Engineer: The target is a LytR/AlgR family response regulator transcription factor from Butyricimonas, possibly just one domain of it.

Target sequence: MEKNARGGSAPVRPARRINRGLFILNGECRQRYLYVDILLVEASRSYCHVYLKDGTRLTVTSPLLALERKLPWRLFARVHQSYLVNLLHVDAFFGTSVVRVGGKLIPVSKPNRKELLEVFNILEDTSKRSAKEEDKE

Starting minibinder: SKSSAIEILARRLASLYEKGKKEGKSNAEIIKRANKLLRSKAKKLGLSDKEVKHLEKIIEAMIENGEFSFEKLKYIFKEVLKSR

The two are predicted to dock like this:
């Protein structure tokens, strides 16, 4: 718990936090969307589109940075100026420039490549090593 | 067919990139020319304005990252059209 209140005493116990999803206004109702069900967030000027596993697309009036700050950093990574992706739903890489997230191909900008690749357990490409070792023949 | 048209487009984009690199053009210049080619074929391929803008972002990332090749483009374009 972080104490940042002016003139107040520290709380005796931490606040209860249930961190399985994000509440987003949807009509008259602020509905919870579980992180596991969120594939990615796409920026569109002053709006964002939140893409869900079931194919639903939500439009929110928050900038991408606001969503990035509210979503768990361990699960959601900014891979492009326009995209925040759920790392649990990245299921393919095409080189280092494109990832697949829930069937959508998402560009990865140059500054974000290294950190993104370090997140995953990637089996090294032994075919290039085998080709180099054949030179010993 | 659309599969053949995609392959032709991927080949033309890869060729445009290689020619641009040989001519010493900047990545920005090559991206502009690649996007123009993509847009010229968008209607024939049945791509919406949204889909075109999305592919432009992918093309830009691939060119900036030095990973712009026929085989990667062919695969990526097929995946984009498959997800429709």
């Amino acid at each position: 718990m972080e104490k940042n209140a002016r003139g107040g005493s520290a709380p005796v116990r931490p606040a209860r936090r249930i961190n399985r999803g994000l509440f987003i206004l949807n009509g008259e109702c602020r509905q919870r969307y579980l992180y596991v069900d969120i594939l990615l967030v796409e920026a569109s000027r002053s709006y964002c589109h939140v893409y869900l596993k079931d194919g639903t697309r939500l439009t929110v009036t928050s900038p991408l940075l606001a969503l990035e700050r509210k979503l768990p950093w361990r699960l959601f990574a900014r891979v492009h100026q326009s995209y925040l992706v759920n790392l649990l739903h990245v299921d393919a890489f095409f080189g280092t420039s494109v990832v697949r997230v829930g069937g959508k191909l998402i560009p990865v900008s140059k500054p974000n490549r290294k950190e993104l690749l370090e997140v995953f357990n990637i089996l090294e490409d032994t075919s290039k090593r085998s080709a180099k070792e054949e030179d010993k023949e | 067919s659309k599969s053949s048209a995609i392959e032709i487009l991927a080949r033309r984009l890869a060729s445009l990139y290689e020619k641009g690199k040989k001519e010493g053009k900047s990545n920005a210049e090559i991206i502009k020319r690649a996007n123009k080619l993509l847009r010229s074929k968008a209607k024939k391929l049945g791509l919406s304005d949204k889909e075109v803008k999305h592919l432009e972002k992918i093309i830009e990332a691939m060119i900036e990252n030095g990973e712009f090749s026929f085989e990667k483009l062919k695969y990526i374009f097929k995946e984009v059209l498959k997800s429709r």

Analyst: All structures and outcomes here are computed predictions, with no experimental confirmation.

Engineer: The first round mutates the binder's histidine 54 to arginine, in helix 3. What happens?

Analyst: Predicted binding is improved, and this becomes the working design. His54 hydrogen-bonded to the target's Tyr83 and Leu105 backbone. Arg54 gives up both bonds and sits near the target's positive Lys104, so its own contacts don't explain the gain. The benefit may lie nearby: binder Lys57 now packs against target His80, and binder Ile58 against target Val98, although binder Ala61 eases away from target Pro107.

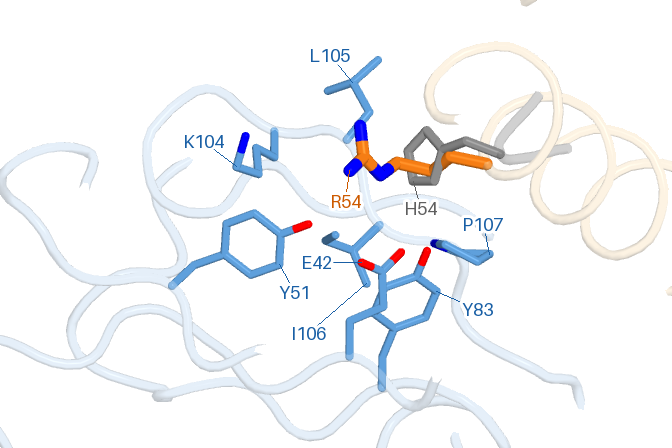
Histidine 54 to arginine near target Tyr83, Lys104 and Leu105, with the old side chain gray, the new one orange and target residues blue. Dashes in these pictures mark polar contacts in a single prediction; the text goes by what most predictions agree on, which may be fewer bonds.

Engineer: What about alanine 61 to leucine in helix 3, glutamate 67 to lysine in the following loop, and glutamate 79 to aspartate in helix 4?

Analyst: Predicted binding is greatly reduced, with no reliable placement on the target. Glu67 had hydrogen-bonded to the side chains and backbones of target Thr96 and Ser97, a role lysine is poorly suited to fill. Glu79 had a salt bridge to target Arg100, and Ala61 only grazed the surface. Any of these mutations could be responsible.

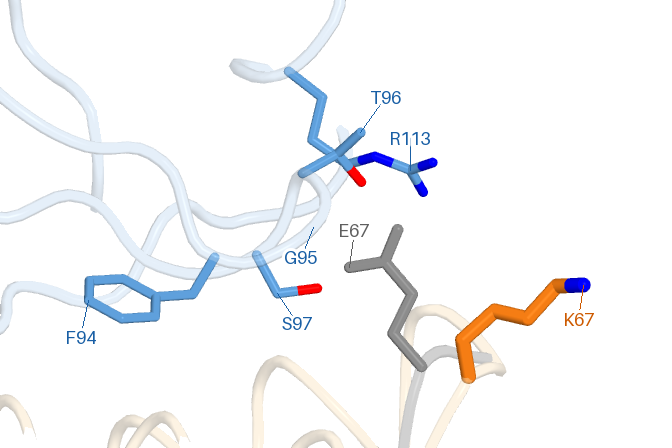
Glutamate 67 to lysine, overlaid on the earlier pose beside target Thr96 and Ser97.

Engineer: And asparagine 65 to aspartate, in helix 3?

Analyst: That is predicted to diminish binding sharply. Asn65 hydrogen-bonded to the target's Ser97 and Val108 backbone. Asp65 instead bonds to target Thr96 and forms a salt bridge with target Arg113, while binder Glu67 loses its bond to the Thr96 backbone. Aspartate lacks asparagine's hydrogen-bond donor, and the new charge pairing apparently cannot make up for the disturbed network.

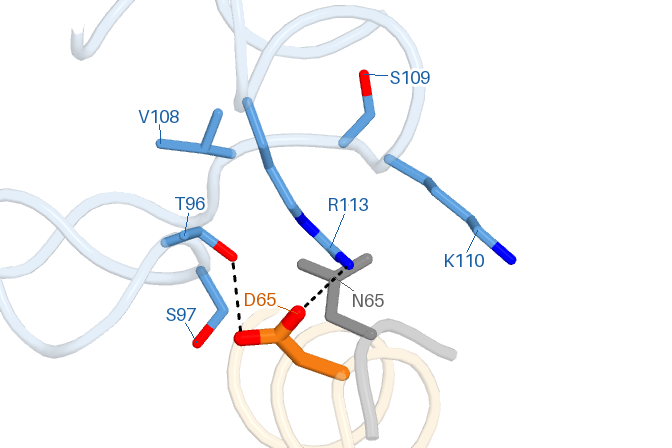
Asparagine 65 to aspartate among target Thr96, Ser97, Val108 and Arg113.

Engineer: How does tyrosine 75 to phenylalanine, in helix 4, fare?

Analyst: Predicted binding is essentially unchanged, so Tyr75 stays. Either ring rests against target Phe94, suggesting the hydroxyl adds little.

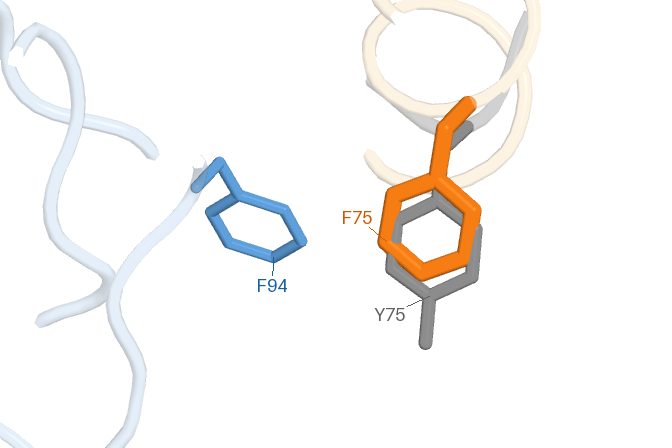
Tyrosine 75 to phenylalanine beside target Phe94.

Engineer: Take asparagine 65 to phenylalanine, lysine 72 to leucine in helix 4, and serine 83 to asparagine in the tail.

Analyst: This variant is predicted to bind more tightly, and all three mutations enter the working design. Phe65 trades hydrogen bonds for broad packing across target Thr96, Ser97, Val108, Ser109, Lys110 and Arg113. Lys72 only brushed target Gly95, whereas Leu72 lies against target Phe94. Asn83 hydrogen-bonds to the backbone of target Gly103, which serine scarcely reached. Added nonpolar contact is a plausible cause, but this round cannot divide the credit.

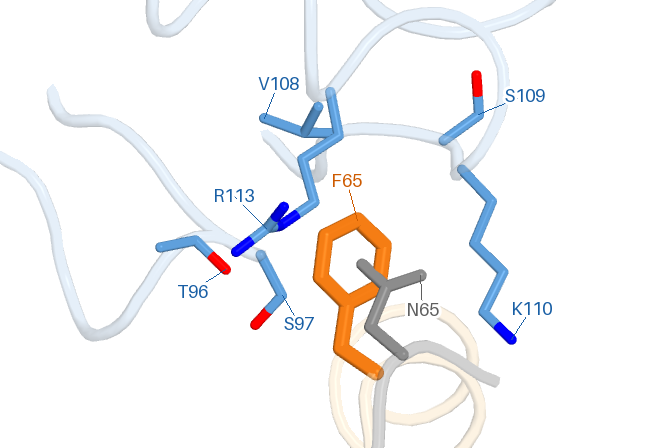
Asparagine 65 to phenylalanine beside target Thr96, Ser97, Val108, Lys110 and Arg113.

Engineer: What does lysine 57 to methionine do in helix 3?

Analyst: It leaves predicted binding about the same, and Lys57 is retained. Lysine packed against target His80 and hydrogen-bonded to target Ser82. Methionine keeps His80 and adds target Tyr83 and Pro107, so the extra packing may just offset the lost bond.

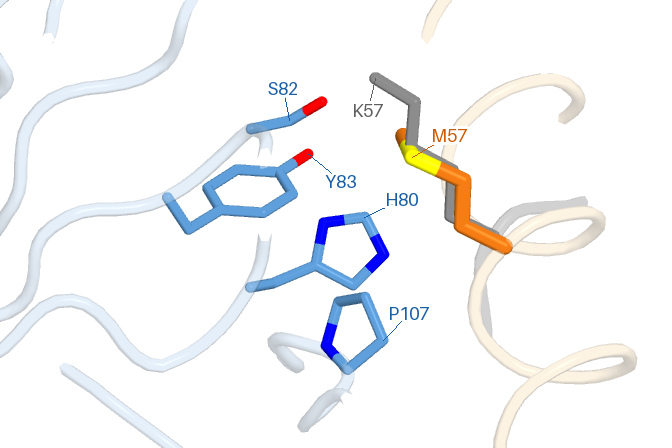
Lysine 57 to methionine near target His80, Ser82, Tyr83 and Pro107.

Engineer: Suppose we combine lysine 50 to threonine in helix 3 with isoleucine 76 to tyrosine and glutamate 79 to lysine in helix 4.

Analyst: Predicted binding drops steeply, and no dependable complex emerges. Ile76 nestled against target Phe94, Val98 and Leu105, where tyrosine may be too bulky. Lys79 reverses the charge that paired with target Arg100. Removing Lys50 from beside the target's positive Arg57 looks less harmful, though its effect isn't separated.

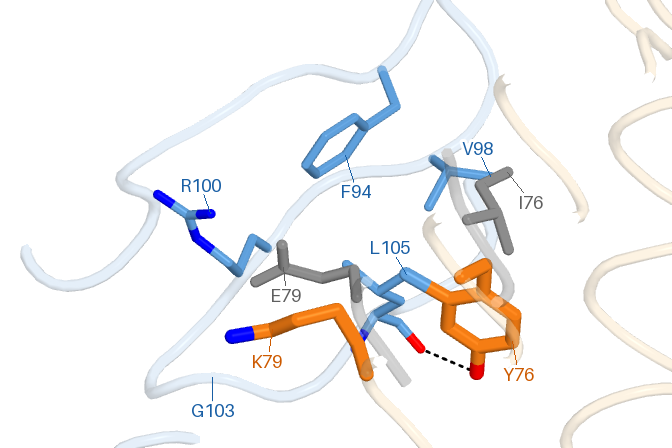
Isoleucine 76 to tyrosine and glutamate 79 to lysine near target Phe94, Val98, Arg100 and Leu105.

Engineer: And leucine 72 to glutamate, tyrosine 75 to leucine and glutamate 79 to lysine, all in helix 4?

Analyst: The binder is predicted to bind far more weakly. Position 72 loses its hold on target Phe94, though Leu75 still touches that ring. Lys79 preserves packing on target Phe94 and Leu105 but replaces the salt bridge with a like charge near target Arg100. Lost packing and repulsion probably both contribute.

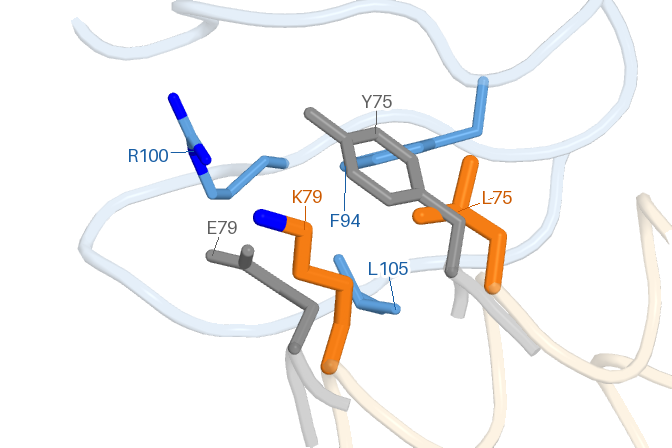
Glutamate 79 to lysine and tyrosine 75 to leucine near target Phe94, Arg100 and Leu105.

Engineer: What about lysine 19 to arginine, in helix 1?

Analyst: Predicted binding holds level, and the mutation isn't kept. Neither side chain makes lasting contact with the target.

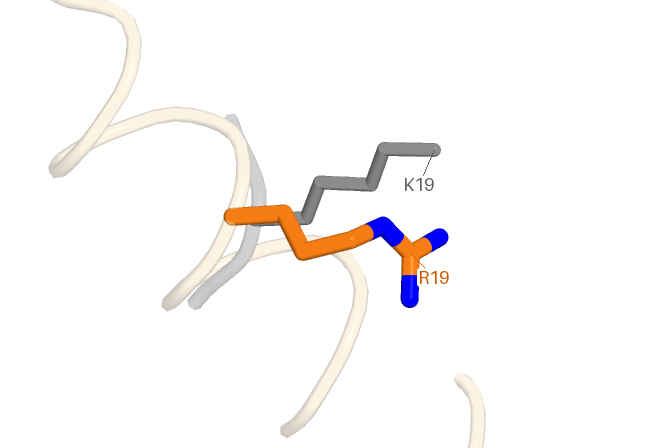
Lysine 19 to arginine, with no target residue close enough to draw.

Engineer: How about arginine 54 to glutamine, glutamate 67 to leucine and tyrosine 75 to lysine?

Analyst: Together they are predicted to diminish binding greatly, leaving the binder's position uncertain. Leucine's side chain cannot reproduce Glu67's hydrogen bonds to target Thr96 and Ser97, making it a likely culprit. However, the ring against target Phe94 and the arginine near target Lys104 disappear too.

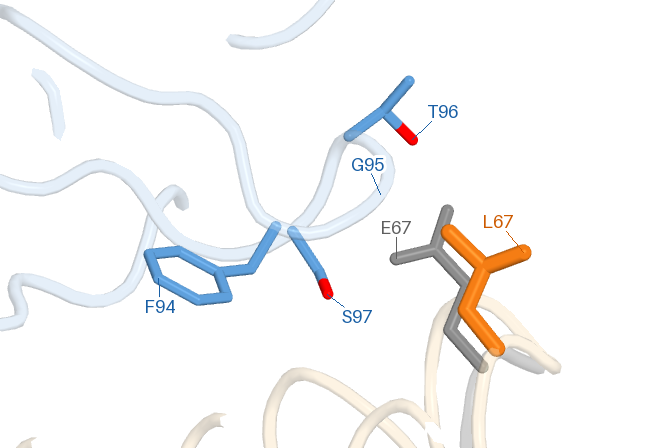
Glutamate 67 to leucine beside target Gly95, Thr96 and Ser97.

Engineer: This round has alanine 61 to phenylalanine and glutamate 64 to histidine in helix 3, plus glutamate 67 to glycine.

Analyst: Predicted binding is much reduced, without a trustworthy docked arrangement. Ala61 sat against target Pro107, where a large ring may not fit. Glu64 bonded to target Lys110 through its backbone, which histidine could in principle also do. Glycine removes the side chain that gripped target Thr96 and Ser97.

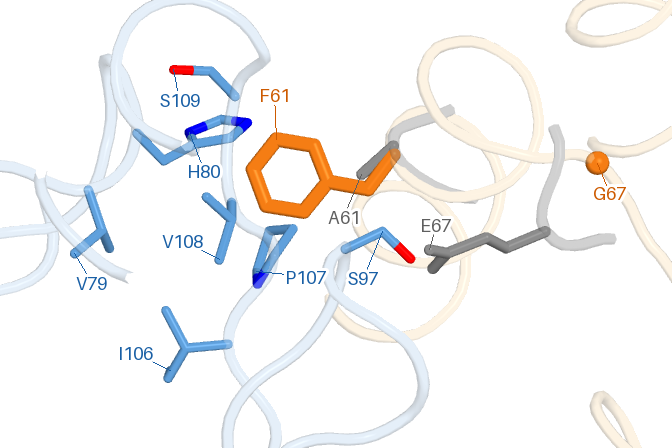
Glutamate 67 to glycine and alanine 61 to phenylalanine, overlaid on the earlier pose near target Ser97 and Pro107.

Engineer: What does leucine 72 to threonine do alone?

Analyst: It is predicted to weaken binding, so Leu72 stays. The shorter, more polar threonine no longer holds contact with target Phe94. This isolates position 72 and suggests that leucine's nonpolar reach matters.

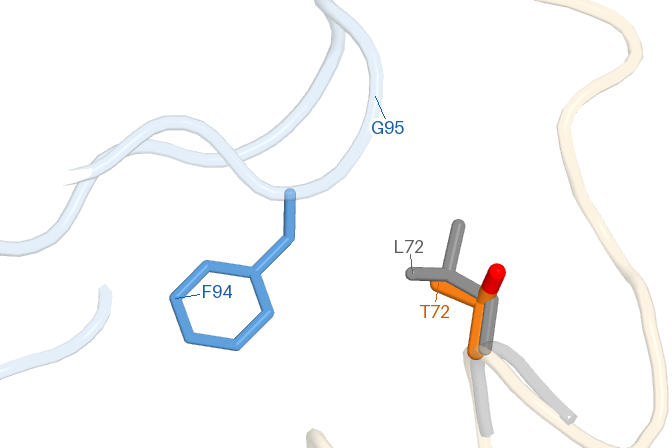
Leucine 72 to threonine near target Phe94 and Gly95.

Engineer: And alanine 61 to tyrosine, phenylalanine 65 to isoleucine and glutamate 79 to arginine?

Analyst: A large fall in binding is predicted, with no convincing bound position. Tyrosine may crowd target Pro107, isoleucine may not cover the stretch from target Thr96 to Arg113 as the flat ring did, and arginine could repel target Arg100. Their effects can't be separated.

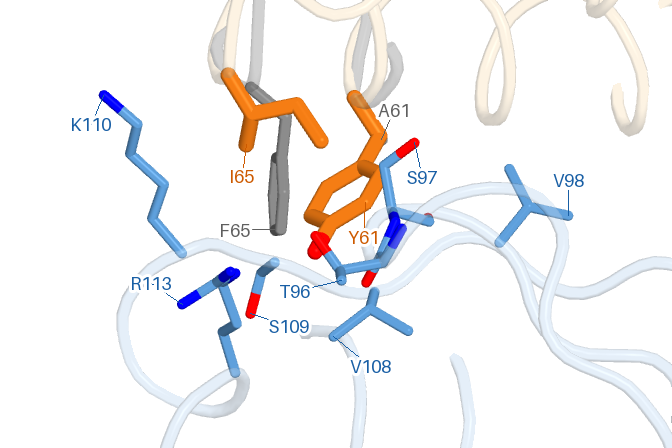
Phenylalanine 65 to isoleucine and alanine 61 to tyrosine, overlaid on the earlier pose near target Ser97, Val108 and Arg113.

Engineer: What follows from glutamate 64 to glutamine, glutamate 67 to histidine and leucine 72 to histidine?

Analyst: Predicted binding is severely reduced, and how the partners meet becomes unclear. Glutamine could keep the backbone bond to target Lys110. The histidines look more suspect, replacing the carboxylate at target Thr96 and Ser97 and the nonpolar side chain at target Phe94.

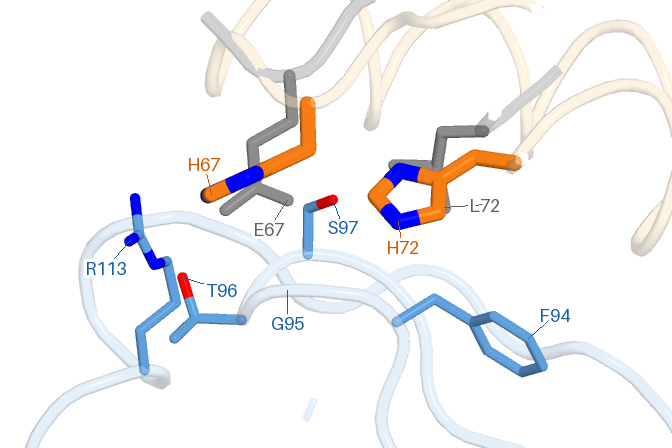
Glutamate 67 to histidine and leucine 72 to histidine near target Phe94, Thr96 and Ser97.

Engineer: Consider lysine 50 to asparagine, glutamate 64 to aspartate and tyrosine 75 to arginine.

Analyst: These are predicted to boost binding, and all join the working design. Asn50 only skims target Glu42 and Tyr51, but removes a positive charge from beside target Arg57. Asp64 keeps the backbone bond to target Lys110, and Arg75 still lies against target Phe94, as arginine's flat end can against a ring. Relieved repulsion may help, though no mutation is isolated. The gain comes despite lost packing of binder Ala61 on target Pro107 and binder Ile76 on target Val98.

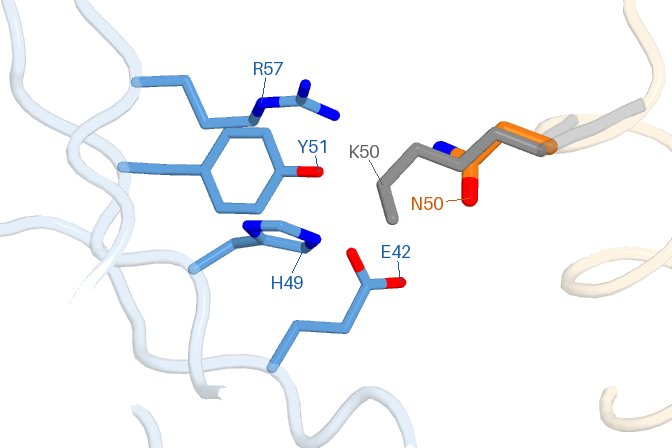
Lysine 50 to asparagine near target Glu42, Tyr51 and Arg57.

Engineer: What about arginine 54 to isoleucine and methionine 62 to leucine in helix 3, with glutamate 67 to leucine?

Analyst: That combination is predicted to bind much more weakly and finds no reliable placement. In the working design, Arg54 has a salt bridge to target Glu42, which isoleucine cannot make. Met62 only grazed target Ser97 and Val98. Leu67 again removes the side chain that bonded to target Thr96 and Ser97.

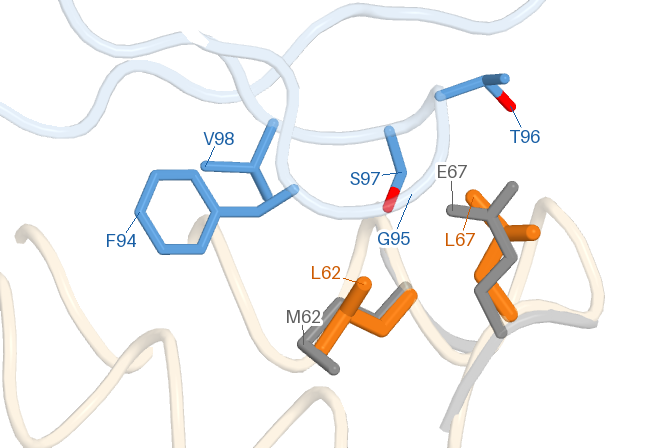
Glutamate 67 to leucine and methionine 62 to leucine, overlaid on the earlier pose near target Thr96, Ser97 and Val98.

Engineer: Which design comes out best overall?

Analyst: The working design carrying Asn50, Arg54, Asp64, Phe65, Leu72, Arg75 and Asn83. It is predicted to bind far more tightly than the start, with a confidently modelled interface.

Final sequence: SKSSAIEILARRLASLYEKGKKEGKSNAEIIKRANKLLRSKAKKLGLSDNEVKRLEKIIEAMIDFGEFSFELLKRIFKEVLKNR

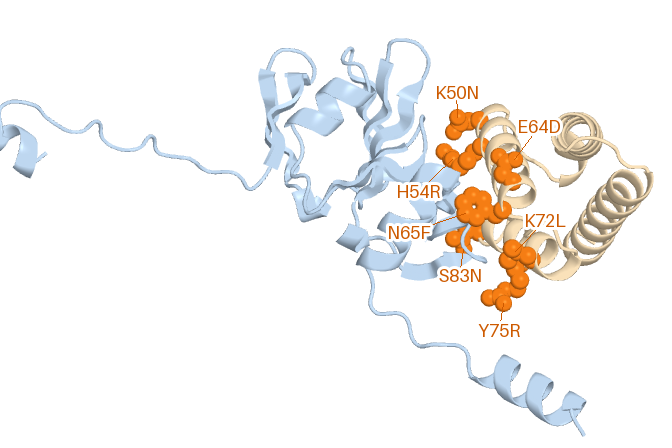
The final complex, with the target pale blue, the binder pale orange and side chains that differ from the start as orange spheres.

Engineer: So what does this target want from a binder?

Analyst: The predictions favor nonpolar cover of the target's Phe94, Val98, Leu105 and Pro107, supplied by binder Ile58, Leu72, Ile76 and Val80. Leu72 has direct support, while binder position 75 accommodates an aromatic ring or arginine. Binder Phe65, adopted alongside other mutations, spreads over the patch between target Ser97 and Arg113.

Around that packing, they favor binder Glu67 hydrogen-bonding to target Thr96 and Ser97, binder Glu79 pairing with target Arg100, and binder Arg54 within reach of target Glu42. A neutral residue at binder position 50 may also help.

On the binder, they argue against aspartate at 65 and a short polar residue at 72. Replacing Glu67 or Glu79, enlarging Ala61 or putting tyrosine at 76 also looks risky: every such variant has much weaker predicted binding, although each carries other mutations too.